Nanobody design against an (S)-ureidoglycine aminohydrolase cupin domain-containing protein

Target, from Alphaproteobacteria: MNKGLITNFSKNAPVRQVVDDTKNNISGDPLFGRWLHFEDRSGVIRSGVWEANKSVFLDVMDGIVEFCQIIEGEVTIKSLDDGTVQTMKVGDAFVMENGSRMEWTVDNYVKKTFVIVRIAENRD

Starting nanobody, numbered sequentially along the chain: QVQLVESGGGLVQAGGSLRLSCAASGFTAEIRQWWWYRQAPGKEREWVAAILVRDGDSWYADSVKGRFTISRDNAKNTVYLQMNSLKPEDTAVYYCNVKASDDGFDFTSYWGQGTQVTVSA

Folding the sequences together gives this model.
Amino acid sequence: MNKGLITNFSKNAPVRQVVDDTKNNISGDPLFGRWLHFEDRSGVIRSGVWEANKSVFLDVMDGIVEFCQIIEGEVTIKSLDDGTVQTMKVGDAFVMENGSRMEWTVDNYVKKTFVIVRIAENRD
Amino acid sequence: QVQLVESGGGLVQAGGSLRLSCAASGFTAEIRQWWWYRQAPGKEREWVAAILVRDGDSWYADSVKGRFTISRDNAKNTVYLQMNSLKPEDTAVYYCNVKASDDGFDFTSYWGQGTQVTVSA
């Protein structure tokens, strides 16, 4: 039995990855930064820190649920389901449920912590 | 080899209809999403409609909502775009796009060659 470890995102940071999100980009800088602090061994959970510069992009929760908390800057999120618009600022936490479809607007800069969880496959 | 083959484009008068198709073959990663994009001369490529393979949920750009319908046939690995009430501003090359994933977290985007749609006044 493996013993549980505690991963502190403030210590021993992984290498920063550049994430090229050109495929979802509407405008601005499609190159994001990601520090992938945790991946579970069964491929169900990823967690870490993510950042973006000025950009507008699409985000779709396809088979995943994502928790976020803003730690620097801010982002405005428009739901493509009902048109609601929310601005998330430092300290705000939110969940994007499976099936959520959004447009993100980063006016300057945003950094967040995240947890992404894959959900059981639904078939129509 | 991954292939995406669009068909169904052509010339139509305003108010008319066209149906685009795109068939996918050669994928080893799981196809998760179908998208249609378009690009008019001198403009940037823009998304038009998308549909999830998993449950068929779909969404549309404001400029086409109510006139275009996206649908998919998972058994044929094919996506369709039914375009009704066409306007001259719908004139563009229409591109099929697939987003596929091996791990369920990161997605890779694949593009077709495009099919021309021309709507005359």

All structures were predicted, and each effect came from comparing modelled interfaces rather than from measurement.

Trial 1. Asp103Glu, in CDR3, was expected to weaken binding relative to the starting nanobody, which remained the reference. Aspartate had formed a salt bridge with the target's Arg46, whereas glutamate made a backbone hydrogen bond to target Arg118. The charge was unchanged, so the longer side chain probably misplaced the carboxylate.

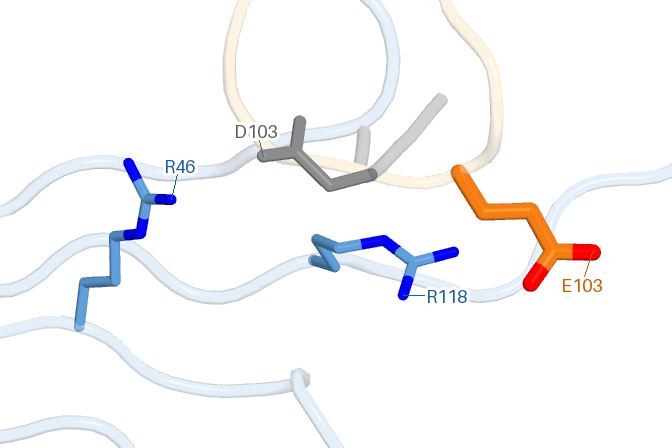
Asp103Glu near target Arg46 and Arg118, with the old side chain gray, the new one orange and target residues blue. Only one of the repeated predictions is pictured each time, with dashes for its possible hydrogen bonds; only those that persist from model to model count as bonds in the text.

Trial 2. Benchmarked against the reference, Leu52Phe in CDR2 ranked higher for predicted binding and was carried forward. Leucine had only grazed the target's Val60 and Asp62; phenylalanine rested against both and reached Gly99 and Arg101. The broad ring probably filled space that leucine left open, outweighing hydrogen bonds lost elsewhere.

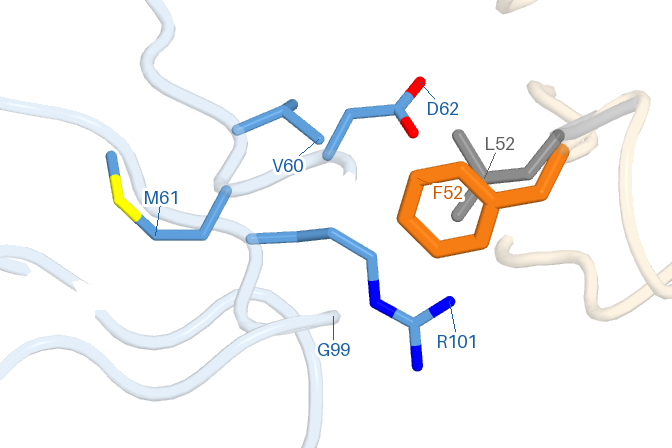
Leu52Phe near target Val60, Asp62, Gly99 and Arg101.

Trial 3. The predicted affinity of the Arg32Gly, Asp57Ser, Phe107Tyr variant came out far behind the reference. Glycine in CDR1 gave up salt bridges to the target's Asp62 and Glu121, serine in CDR2 lost the bridge to target Arg101, and tyrosine in CDR3 loosened the contact with Asp62. No single loss could be blamed.

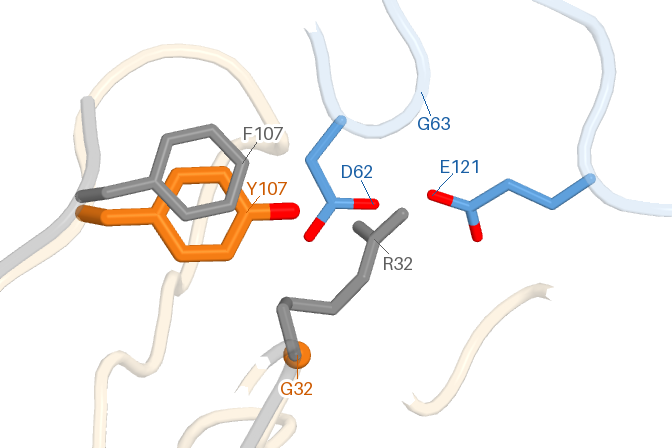
Arg32Gly and Phe107Tyr near target Asp62 and Glu121.

Trial 4. Ser58Tyr, Asn97Arg and Phe105Asn together were expected to weaken binding greatly, and the variant could not be placed reliably on the target. Binder Ser58 and Asn97 had made only marginal contacts, but Phe105 had nestled against the target's Gly43, Val44, Ile45, Arg46, Ile116 and Arg118. Replacing that ring with a small polar amide was a plausible cause, though not an isolated one.

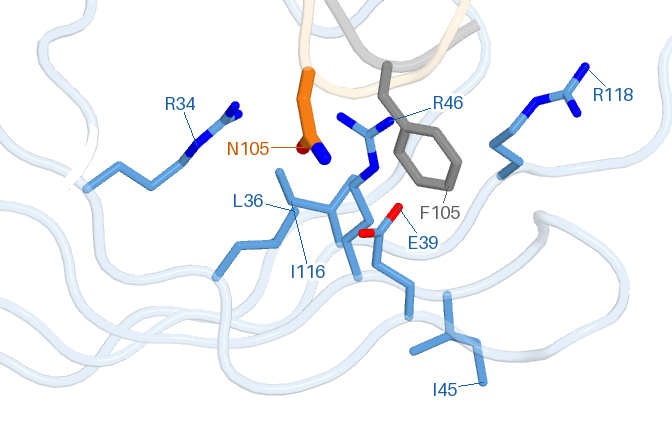
Phe105Asn, laid onto the reference pose, near target Ile45, Arg46, Ile116 and Arg118.

Trial 5. Glu30Arg, Lys99Arg and Phe107Tyr together ranked above the reference for predicted binding, and all were carried forward. Arg30 in CDR1 formed a salt bridge with the target's Glu121. Arg99 in CDR3 kept lysine's hydrogen bond to target Asn24 and added one to the Lys23 backbone, as suits a group with several donors. Tyr107 made only faint contacts. Either arginine could have contributed, despite binder Arg32 losing its bridge to target Asp62.

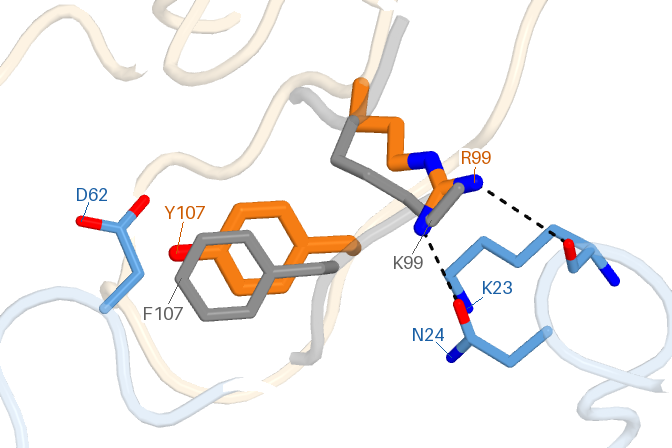
Lys99Arg and Phe107Tyr near target Lys23, Asn24 and Asp62.

Trial 6. The modelled affinity of Gly104Met, in CDR3, fell behind the reference. Glycine had brushed the target's Ile64 and Arg118, while methionine lay against Gly63, Arg118 and Glu121. The added contacts did not explain the decline; the loop may have needed glycine's backbone freedom.

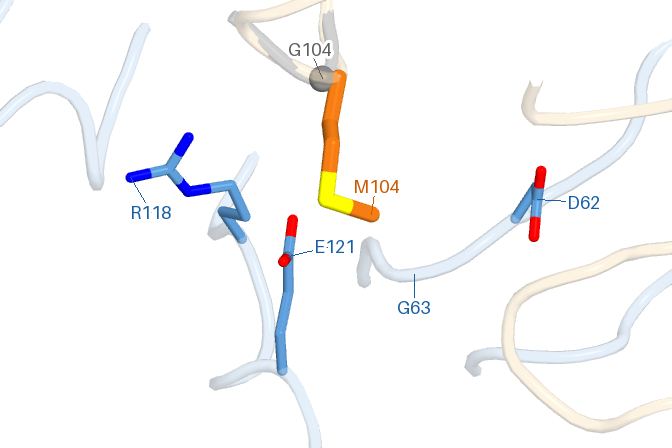
Gly104Met near target Gly63, Arg118 and Glu121.

Trial 7. Ala29Gly, Arg32Gly and Asp57Ser were expected to weaken binding. Binder position 29 stayed out of contact. Removing Arg32 relieved a like-charge approach to the target's Arg118 but cost a salt bridge to Glu121, and Ser57 lost the bridge to target Arg101. New hydrogen bonds from CDR3 apparently did not compensate.

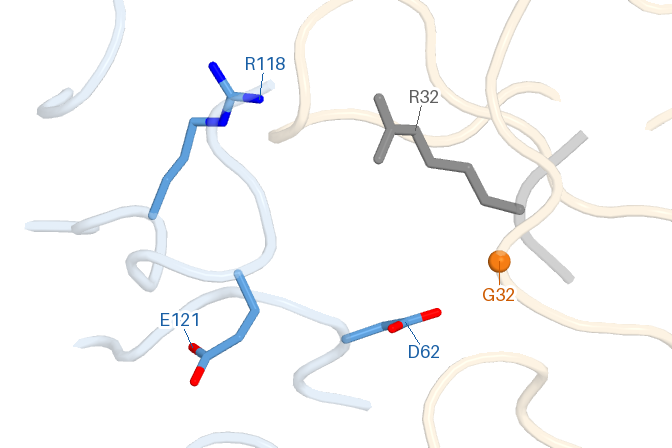
Arg32Gly near target Asp62, Arg118 and Glu121.

Trial 8. Against the reference, the Arg32Gly, Asp57Ser, Ser109Ala variant ranked lower for predicted binding. Alanine in CDR3 leaned on the target's Lys23 as serine had, and binder Arg54 picked up a bridge to target Glu121 as Arg32's disappeared. Ser57 had no lasting contact, so the missing charge pair with target Arg101 was a suspect.

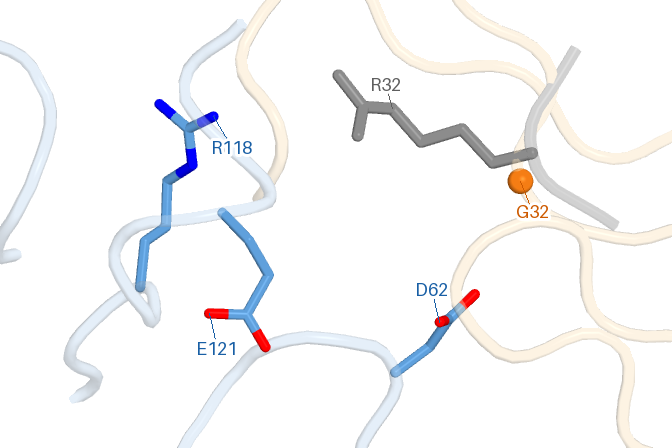
Arg32Gly beside target Asp62, Arg118 and Glu121.

Trial 9. The computed affinity of the Asp57Glu, Arg99Leu, Asp103Glu variant trailed the reference. Leucine still touched the target's Lys23 but could not replace arginine's hydrogen bonds to Lys23 and Asn24. Neither glutamate kept its aspartate's salt bridge, to target Arg101 or Arg46, suggesting again that length mattered as well as charge.

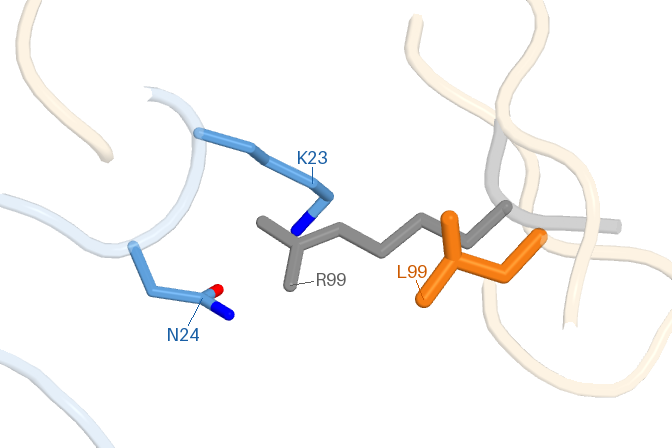
Arg99Leu near target Lys23 and Asn24.

Trial 10. Gly104Ser, Tyr107Leu and Ser109Asn, all in CDR3, were expected to weaken binding. Local differences were small: Ser104 skimmed the target's Arg118, Leu107 fell out of contact, and Asn109 stayed against target Lys23. However, binder Asp103 and Asp106 lost their bridges to target Arg46 and Arg34, respectively, suggesting a disturbed loop.

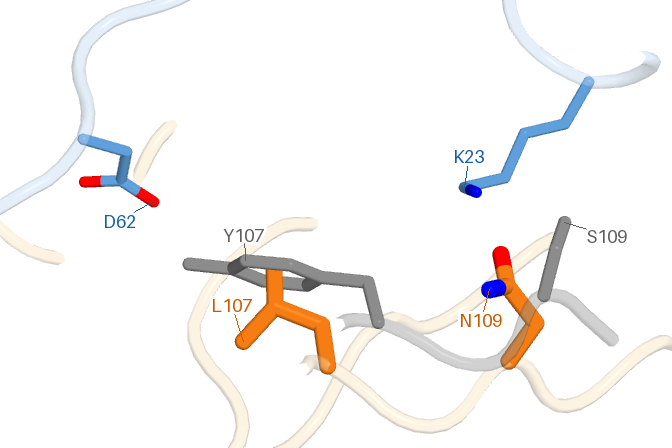
Ser109Asn and Tyr107Leu near target Lys23 and Asp62.

Trial 11. Benchmarked against the reference, the Phe52Leu, Arg99Lys, Tyr107Lys variant ranked far lower for predicted binding. Leu52 no longer covered the target's Val60, and Lys99 made neither of arginine's hydrogen bonds to target Lys23 and Asn24. Lys107 settled against target Asp62 without forming a salt bridge, and seemingly offered little in return.

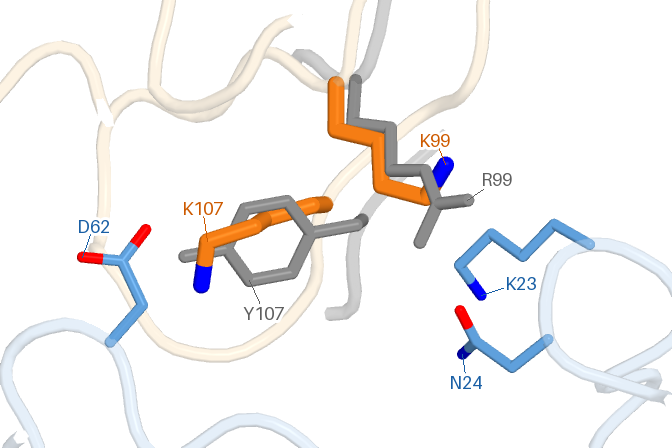
Arg99Lys and Tyr107Lys near target Lys23, Asn24 and Asp62.

Trial 12. The predicted affinity of the Gln33Trp, Asp57Ser, Arg99Lys variant came out far behind the reference. Tryptophan in CDR1 traded glutamine's hydrogen bond to the target's Asp62 for contact with Val60. Ser57 held target Arg101 by a hydrogen bond instead of a salt bridge, and Lys99 touched target Asn24 without bonding. The nanobody shifted, perhaps to accommodate the bulky indole.

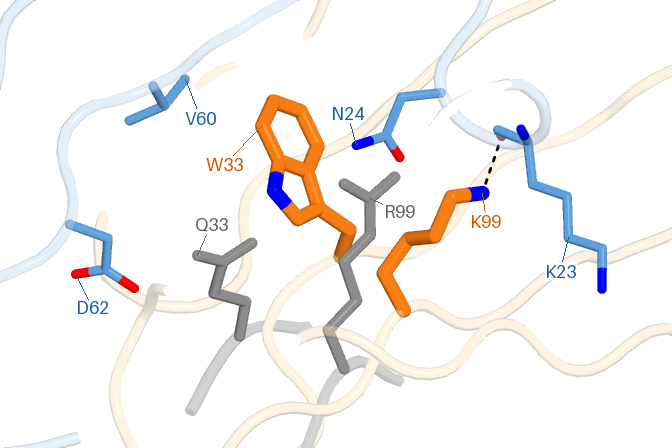
Arg99Lys and Gln33Trp near target Lys23, Asn24, Val60 and Asp62.

Trial 13. Arg32Gly, Trp34Tyr and Ser109Ala were expected to improve binding, and the variant became the reference. Gly32 removed both the like-charge approach to the target's Arg118 and a bridge to Glu121, and binder Arg30 lost its bridge too. Ala109 stayed against target Lys23, while CDR1 position 34 had no persistent contact before or after. Binder Trp47 and Phe52 gained contact with target Leu80 and Gly99, respectively. This variant differed from trial 8 only in having Asp57 and Tyr34, so either or both could explain the contrast.

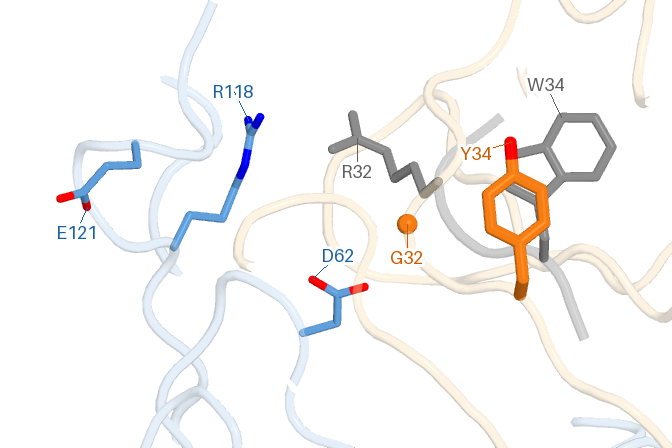
Arg32Gly and Trp34Tyr with target Asp62, Arg118 and Glu121.

Trial 14. The Phe52Leu, Asp102Asn, Ala109Ser variant ranked far below the reference for predicted binding. Leu52 kept contact with the target's Asp62 but lost Val60 and Gly99. In CDR3, position 102 remained out of contact and Ser109 still met target Lys23. Given trial 2, losing the ring probably contributed.

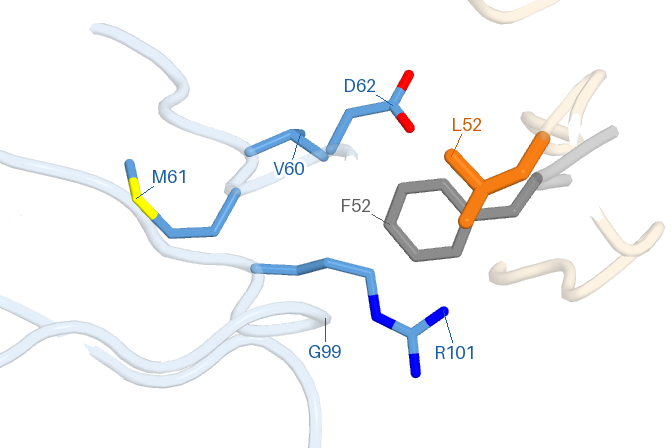
Phe52Leu near target Val60, Asp62 and Gly99.

Trial 15. The modelled affinity of the Asp57Leu, Phe105Leu, Tyr107Gly variant fell far behind the reference. Leu57 exchanged the salt bridge to the target's Arg101 for nonpolar contact with Leu80 and Arg101. Leu105 only grazed target Arg46, suggesting that hydrophobicity alone could not replace the ring. Gly107 kept a backbone hydrogen bond to target Lys23 but lost tyrosine's hold on Asp62, and the binder moved.

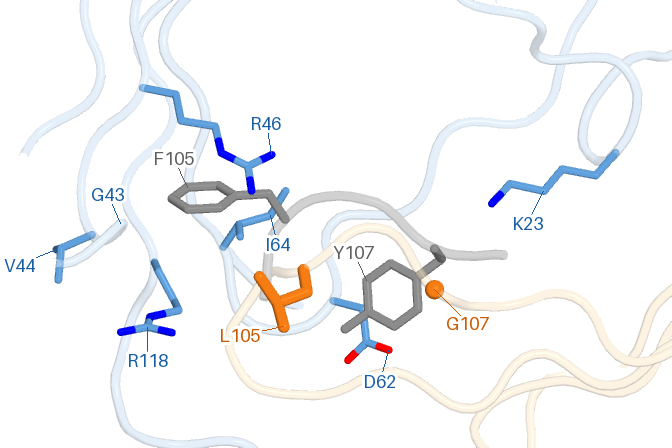
Phe105Leu and Tyr107Gly near target Lys23, Arg46, Asp62 and Arg118.

Trial 16. Phe52Ser, Arg54Glu and Tyr107Pro were expected to weaken binding greatly, and no dependable binding mode emerged. The changes removed both aromatic rings that had rested on the target's Asp62 and reversed the charge of a CDR2 residue that had just brushed target Asn98. Proline may also have constrained CDR3, but the effects could not be separated.

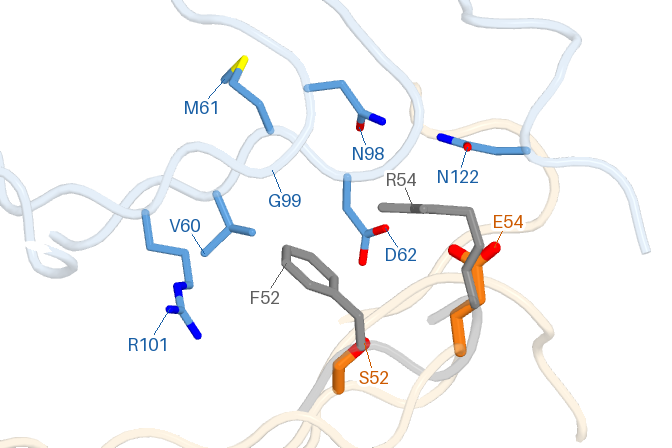
Phe52Ser and Arg54Glu near target Val60, Asp62, Asn98 and Gly99.

The best design came from trial 13 and carried Glu30Arg, Arg32Gly, Trp34Tyr, Leu52Phe, Lys99Arg, Phe107Tyr and Ser109Ala. Its interface was modelled confidently, and its predicted binding ranked far above the start.

Final nanobody: QVQLVESGGGLVQAGGSLRLSCAASGFTARIGQYWWYRQAPGKEREWVAAIFVRDGDSWYADSVKGRFTISRDNAKNTVYLQMNSLKPEDTAVYYCNVRASDDGFDYTAYWGQGTQVTVSA

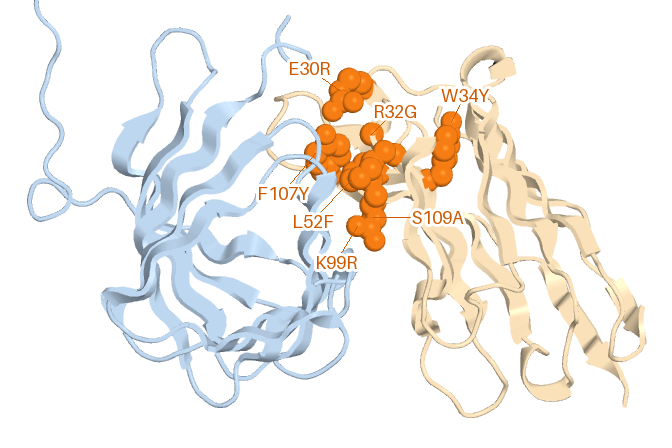
The final complex, with the target pale blue, the binder pale orange and side chains that differ from the start as orange spheres.

The predictions favored aromatic rings at binder position 52, over the target's Val60, Asp62 and Gly99, and at 105, against target Gly43 to Arg46, Ile116 and Arg118. Binder Trp35, Trp47 and Trp59, never varied, covered the target's Leu58, Val60 and Leu80. The target's arginines were met by short acidic side chains: Asp57 at Arg101, Asp103 at Arg46, and the unvaried Asp106 at Arg34 and Arg46. Hydrogen-bonding side chains completed the interface, with binder Arg99 at the target's helical Lys23 and Asn24, and Gln33 and Tyr107 at target Asp62.

The predictions argued against leucine at 52, glutamate at 103 and methionine in place of Gly104, each compared in isolation. Evidence from combined changes also discouraged replacing Gln33, Asp57, Arg99 or Phe105. Neither extra contact nor preserved charge guaranteed better predicted binding.